# A nanobody against a FIMAH domain-containing protein

Our target is a FIMAH domain-containing protein from *Acrocarpospora corrugata*, possibly just one domain of it. The site is mostly helical, with acidic side chains flanking a hydrophobic patch.

Target sequence: MQTVQTVKFSLWTSTDEISALIDRFKAERKLTPAAAVKLQVRSARVMVSEDKGRERDKKKIVKKLERFVEAVNDPKIVSDAQIKATLLRDANALIVENGGTPEN

Starting nanobody: QVQLQESGGGLVQAGGSLRLSCAASGSTSDIYSYGWYRQAPGKQRELLASIRRGGRTYYADSVKDRFTISRDNAKNTVYLQINSLKPEDTAVYYCNSIVFISATTVVIYWGQGTQVTVSS

Numbering runs sequentially along each chain, without an antibody scheme. All structures and binding effects here are computed, and only experiments could confirm them.

The target's A44, M47 and V48 form the patch, with D16, E17, D23, E50 and D51 around it. Each variant mutates the best nanobody so far, called the reference, and is compared with it.

## CDR3 and the ends of the site

Does a variant carrying Y58N and V106W bind more tightly or more loosely than the reference? Far more loosely, the prediction says. In CDR2, Y58 lies against target S14, D16 and E17 and hydrogen-bonds to E17, while V106 in CDR3 rests on target Q40 and V41. The variant has no reliable placement, so we cannot describe new contacts or divide the blame.

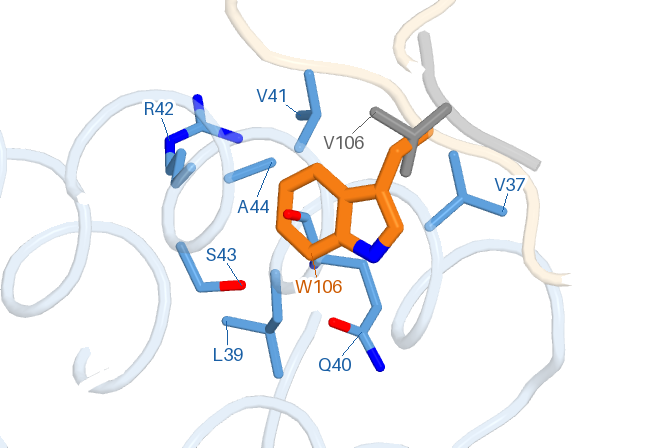
V106W is overlaid on the reference pose near target Q40 and V41, with the old side chain gray, the new one orange and target residues blue. Throughout, dashed lines are the polar contacts of just the one model drawn; the text follows the consensus of the predictions, so the two can differ.

If we make V106Y, do we lose affinity? Yes, predicted affinity falls steeply, and no dependable complex emerges. Valine's small, branched side chain fits against target Q40 and V41, where an aromatic ring may be too bulky.

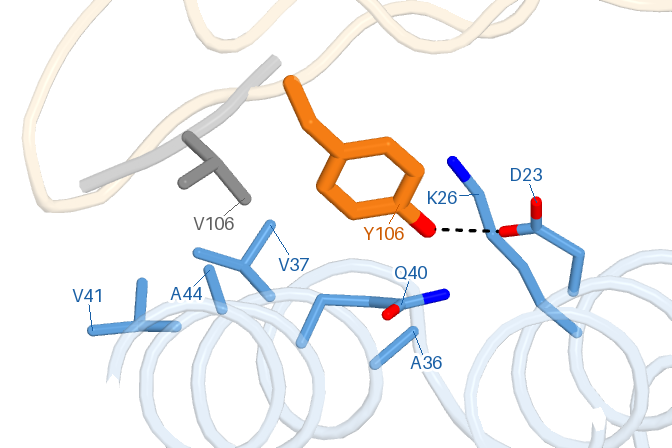
V106Y is shown near target V37, Q40 and V41.

What verdict would you give T104Y with I108N, both in CDR3? Very unfavourable; computed binding drops sharply. T104 only grazes target V41, and I108 leans on target Q40. Added bulk or lost hydrophobic packing could be responsible, but the variant's position is too uncertain to tell.

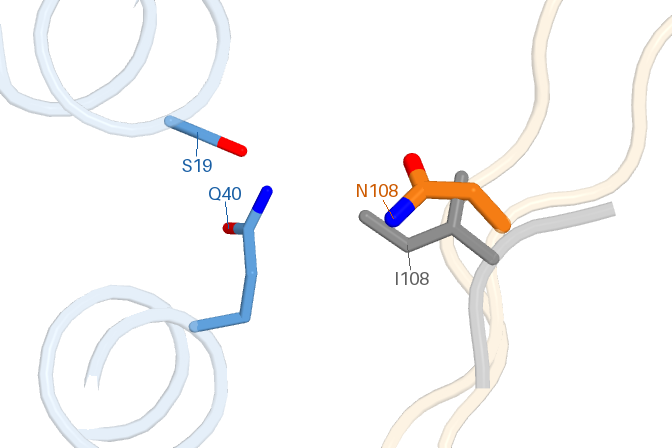
I108N is shown with target S19 and Q40.

Is G54S with T104D harmful or helpful to the complex? Helpful, by prediction, and this variant becomes the reference. In CDR2, glycine has no lasting contact, whereas serine touches and hydrogen-bonds to target D51. Aspartate trades a glancing contact with target V41 for a salt bridge to the positively charged target R45. Binder Y32 also gains a hydrogen bond to the backbone of target V48. Either mutation could contribute.

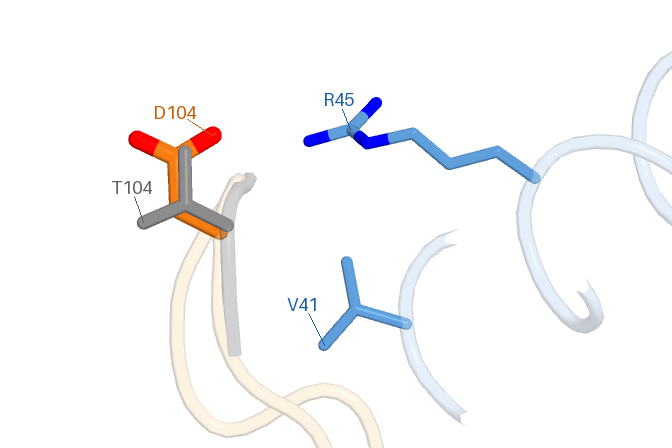
T104D is shown with target V41 and R45.

If I98T and V106F were the only differences from the reference, would binding remain the same? No, it is expected to decrease greatly. These CDR3 mutations shrink the side chain on target M47 and enlarge the one on target Q40 and V41. No trustworthy arrangement results, as with the other rings at binder position 106, although I98T may share the blame.

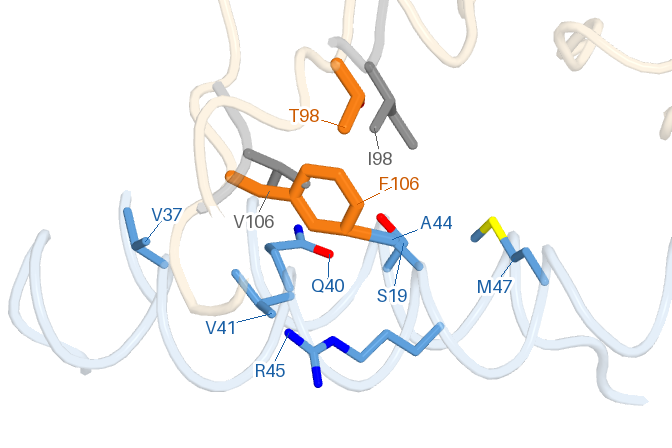
V106F and I98T are shown with target Q40, V41 and M47.

## CDR2 and the acidic rim

Does S50K make the association less stable? Yes, the modelled association becomes much less stable. This CDR2 serine hydrogen-bonds to target D16. Lysine offers a complementary charge but may be too long for the space; without a credible bound structure, that remains an inference.

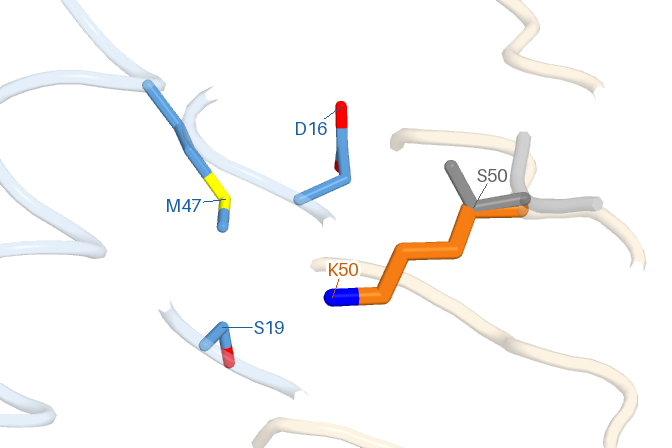
S50K is shown with target D16, S19 and M47.

Would you expect tighter or looser binding from R56L with Y58F? Much looser, in the prediction. R56 in CDR2 lies along target E50 and hydrogen-bonds to its backbone, while leucine merely brushes target D51. Phenylalanine keeps tyrosine's packing but lacks the hydroxyl that bonds to target E17. Both lost hydrogen bonds may matter.

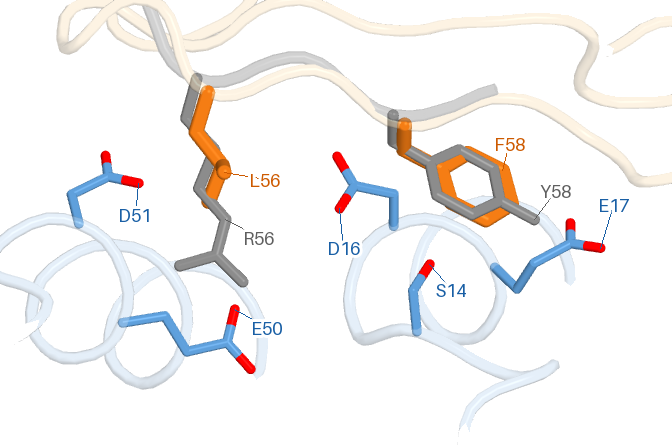
Y58F and R56L are shown with target E17, E50 and D51.

Do we lose affinity by making R56V and I98F? Yes, computed affinity falls a long way. Valine, like leucine, gives up the hold on target E50. Phenylalanine meets target S19 and Q40 instead of M47, and binder V106 loses its contact with that glutamine, perhaps crowded out by the ring.

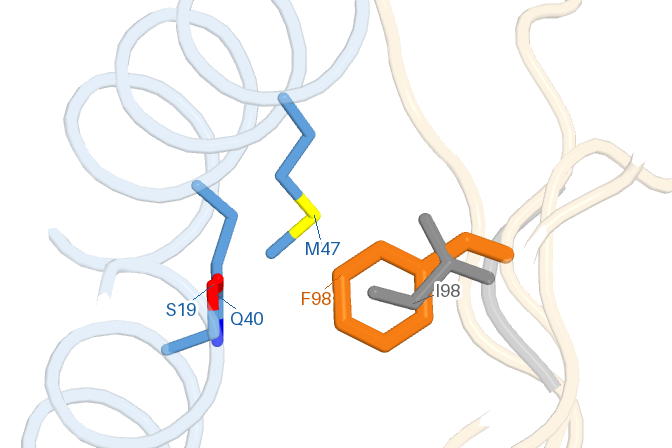
I98F is shown with target S19, Q40 and M47.

What is your verdict on Y58L alone? Strongly unfavourable; predicted binding goes well down. Leucine scarcely reaches target S14 and D16, loses target E17, and the nanobody shifts. Binder Y37 and I108 find new contacts, but binder Q44 loses its packing on target R24 and its bond to target E28. Tyrosine appears to help set the whole orientation.

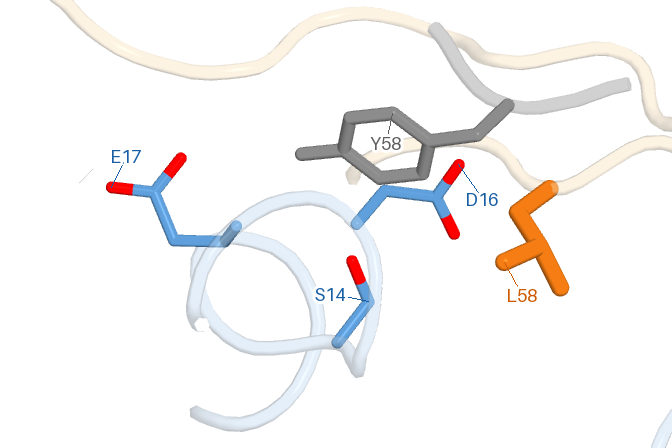
Y58L is shown with target S14, D16 and E17.

Is Y58L harmful or helpful when paired with D104E? Harmful to the modelled complex. Leucine again makes only faint contact, and glutamate, one carbon longer than aspartate, loses the salt bridge to target R45. The contacts do not clearly explain why the pair costs less than Y58L alone.

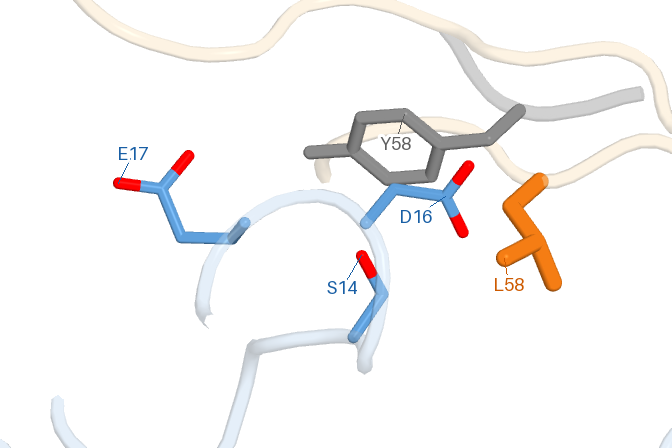
Y58L is shown in this double variant beside target S14, D16 and E17.

## The central patch and its charged borders

With only S33I and I108T changed, would binding stay the same? No, it is predicted to increase, and both mutations enter the reference. In CDR1, serine has no stable partner, while isoleucine settles on target M47. Threonine leaves target Q40 and just skims target D23. Binder I98 loses target M47, and the binder's own R45 loses its salt bridge to target D23. The new hydrophobic contact plausibly outweighs these losses, though neither mutation is tested alone.

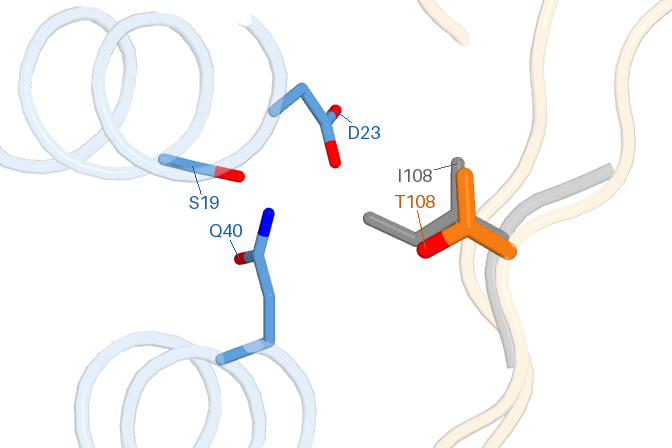
I108T is shown with target S19, D23 and Q40.

Do Y58K and F100K destabilise the association? Yes, severely, according to the computation, which finds no convincing placement. The mutations remove tyrosine's contacts around target E17 and the CDR3 ring covering target A44 and V48. A charged side chain probably suits that nonpolar surface poorly.

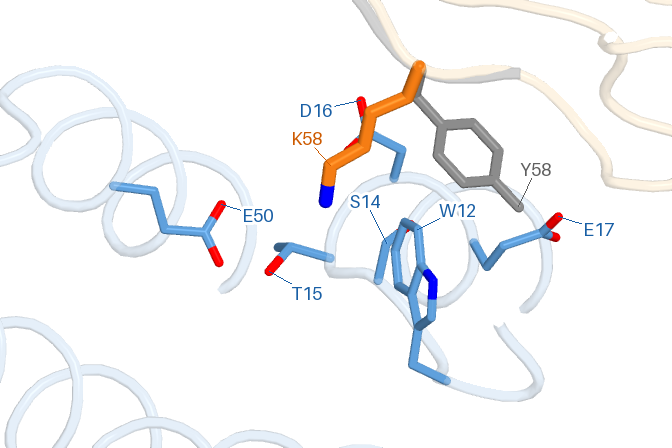
Y58K is overlaid on the reference pose near target W12, S14, D16 and E17.

Does the D104T variant bind more tightly or more loosely? More loosely, by prediction. Restoring threonine exchanges the salt bridge with target R45 for a light touch on target V41. This isolates aspartate's contribution: it helps even with binder S54 present.

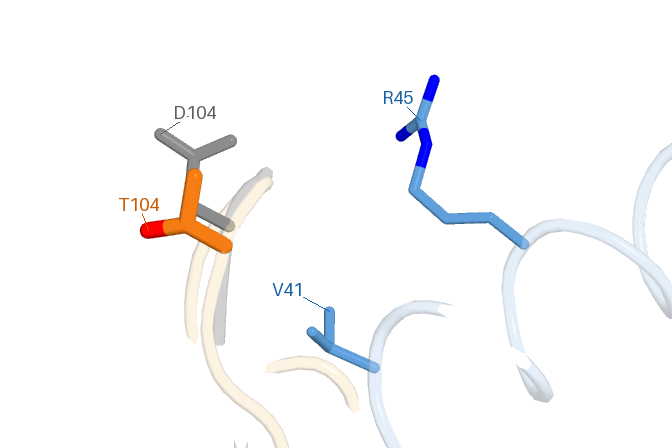
D104T is shown with target V41 and R45.

If we make I98K, do we lose affinity? No, we gain predicted affinity, and this variant becomes the reference. By now isoleucine hardly reaches target S19 and Q40. Lysine lays its long chain against target Q40 and forms a salt bridge with target D23, which likely explains the gain. Meanwhile binder Y32 moves from target V48 to A44 and gives up its hydrogen bonds to the target backbone.

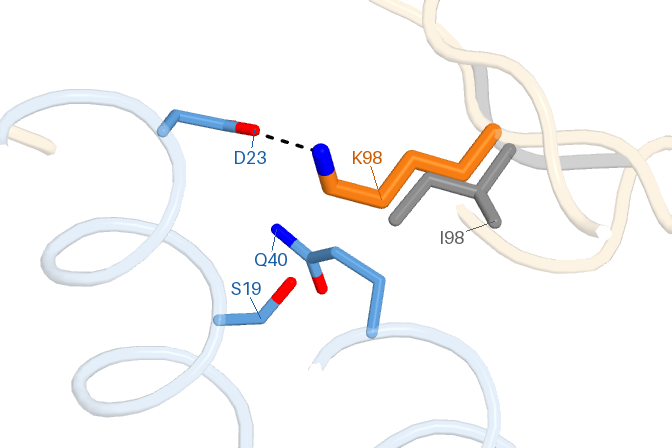
I98K is shown with target S19, D23 and Q40.

How would you judge I33L with S54T? Neutral; computed binding is about level, and the reference stays. Leucine still covers target M47, and threonine still touches target D51, though without serine's hydrogen bond. That bond seems dispensable in this pairing.

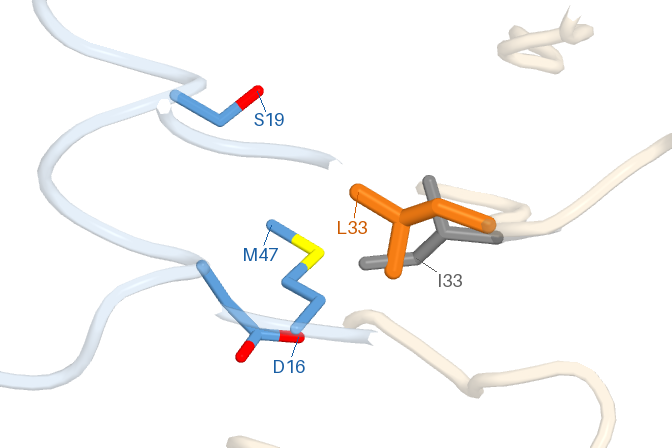
I33L is shown with target D16, S19 and M47.

## Where CDR2 meets the patch

Is R52Y with V106A helpful or harmful? Very harmful, the prediction says. R52 forms salt bridges with target D16, E50 and D51 and hydrogen-bonds to the backbone of target M47. Tyrosine offers packing and a hydrogen bond to target D16, but no charge. Alanine still meets target Q40 and V41, so the lost bridges are the likelier cause, though its smaller size may also cost something.

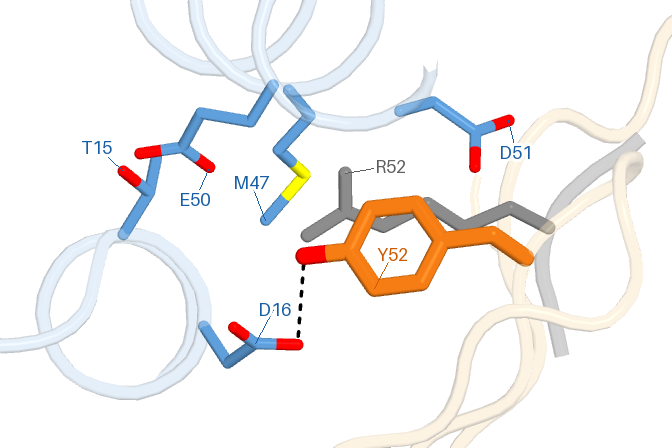
R52Y is shown with target D16, M47, E50 and D51.

Would binding be unchanged if R52F and A103D were the only differences? No, it is expected to decrease. Phenylalanine rests on target M47, V48 and D51 without forming salt bridges. In CDR3, position 103 bonds to target R45 through its backbone with either side chain. Binder R56 gains a bridge to target D51, which may soften the loss.

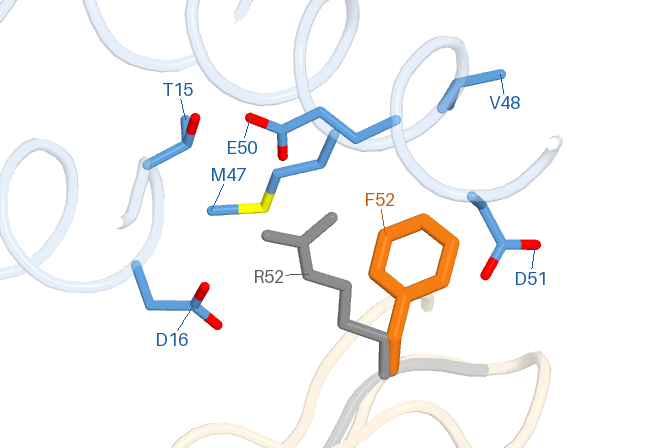
R52F is shown with target M47, V48 and D51.

Do I33V and R52S make the association less stable? Yes, modelled stability falls. Valine keeps contact with target M47, but serine replaces arginine's network with a hydrogen bond to target D51. Binder R56 now bridges to target E50, apparently compensating only in part.

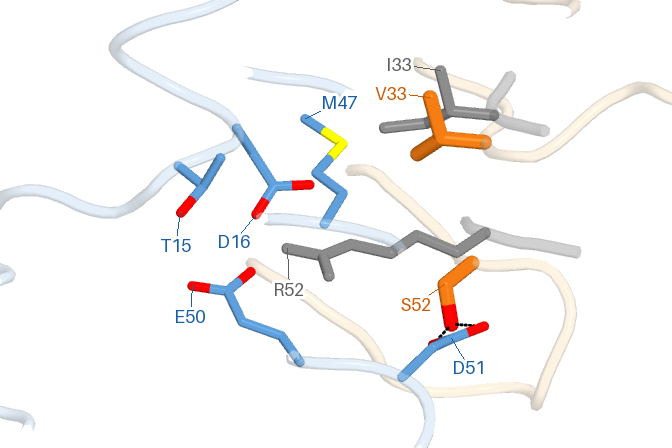
R52S and I33V are shown with target D16, M47, E50 and D51.

## The whole interface

The best design is the I98K variant, which also carries S33I, G54S, T104D and I108T. It is predicted to bind far better than the starting nanobody, and its interface is modelled with confidence.

Final nanobody: QVQLQESGGGLVQAGGSLRLSCAASGSTSDIYIYGWYRQAPGKQRELLASIRRSGRTYYADSVKDRFTISRDNAKNTVYLQINSLKPEDTAVYYCNSKVFISADTVVTYWGQGTQVTVSS

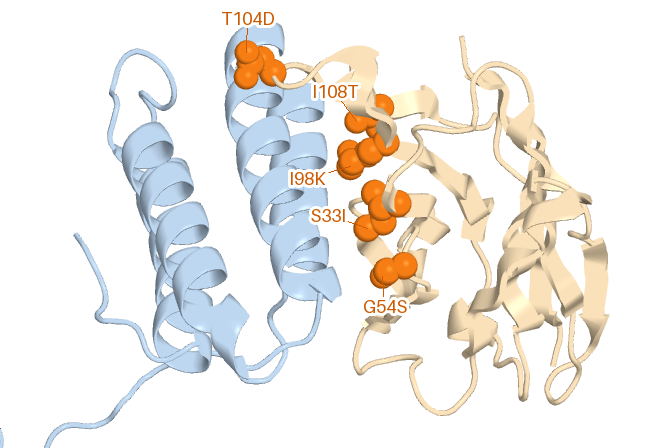
The final complex is shown with the target pale blue, the binder pale orange and side chains that differ from the start as orange spheres.

So what does this target want? The predictions favour complementary charges with suitable reach: binder R52 among target D16, E50 and D51, binder K98 beside target D23, and binder D104 facing target R45. They also favour keeping the nanobody's hydrogen-bonding S50, R56 and Y58. Over the hydrophobic patch, the preferred designs place isoleucine or leucine at binder position 33 and retain F100, although the evidence for these, as for R52 and R56, comes from paired mutations.

On the binder, the predictions discourage aromatic rings in place of the compact V106, lysine at 50, uncharged replacements at 52 or 56, and giving up the tyrosine at 58. An opposite charge nearby appears to help only when the side chain carrying it also fits.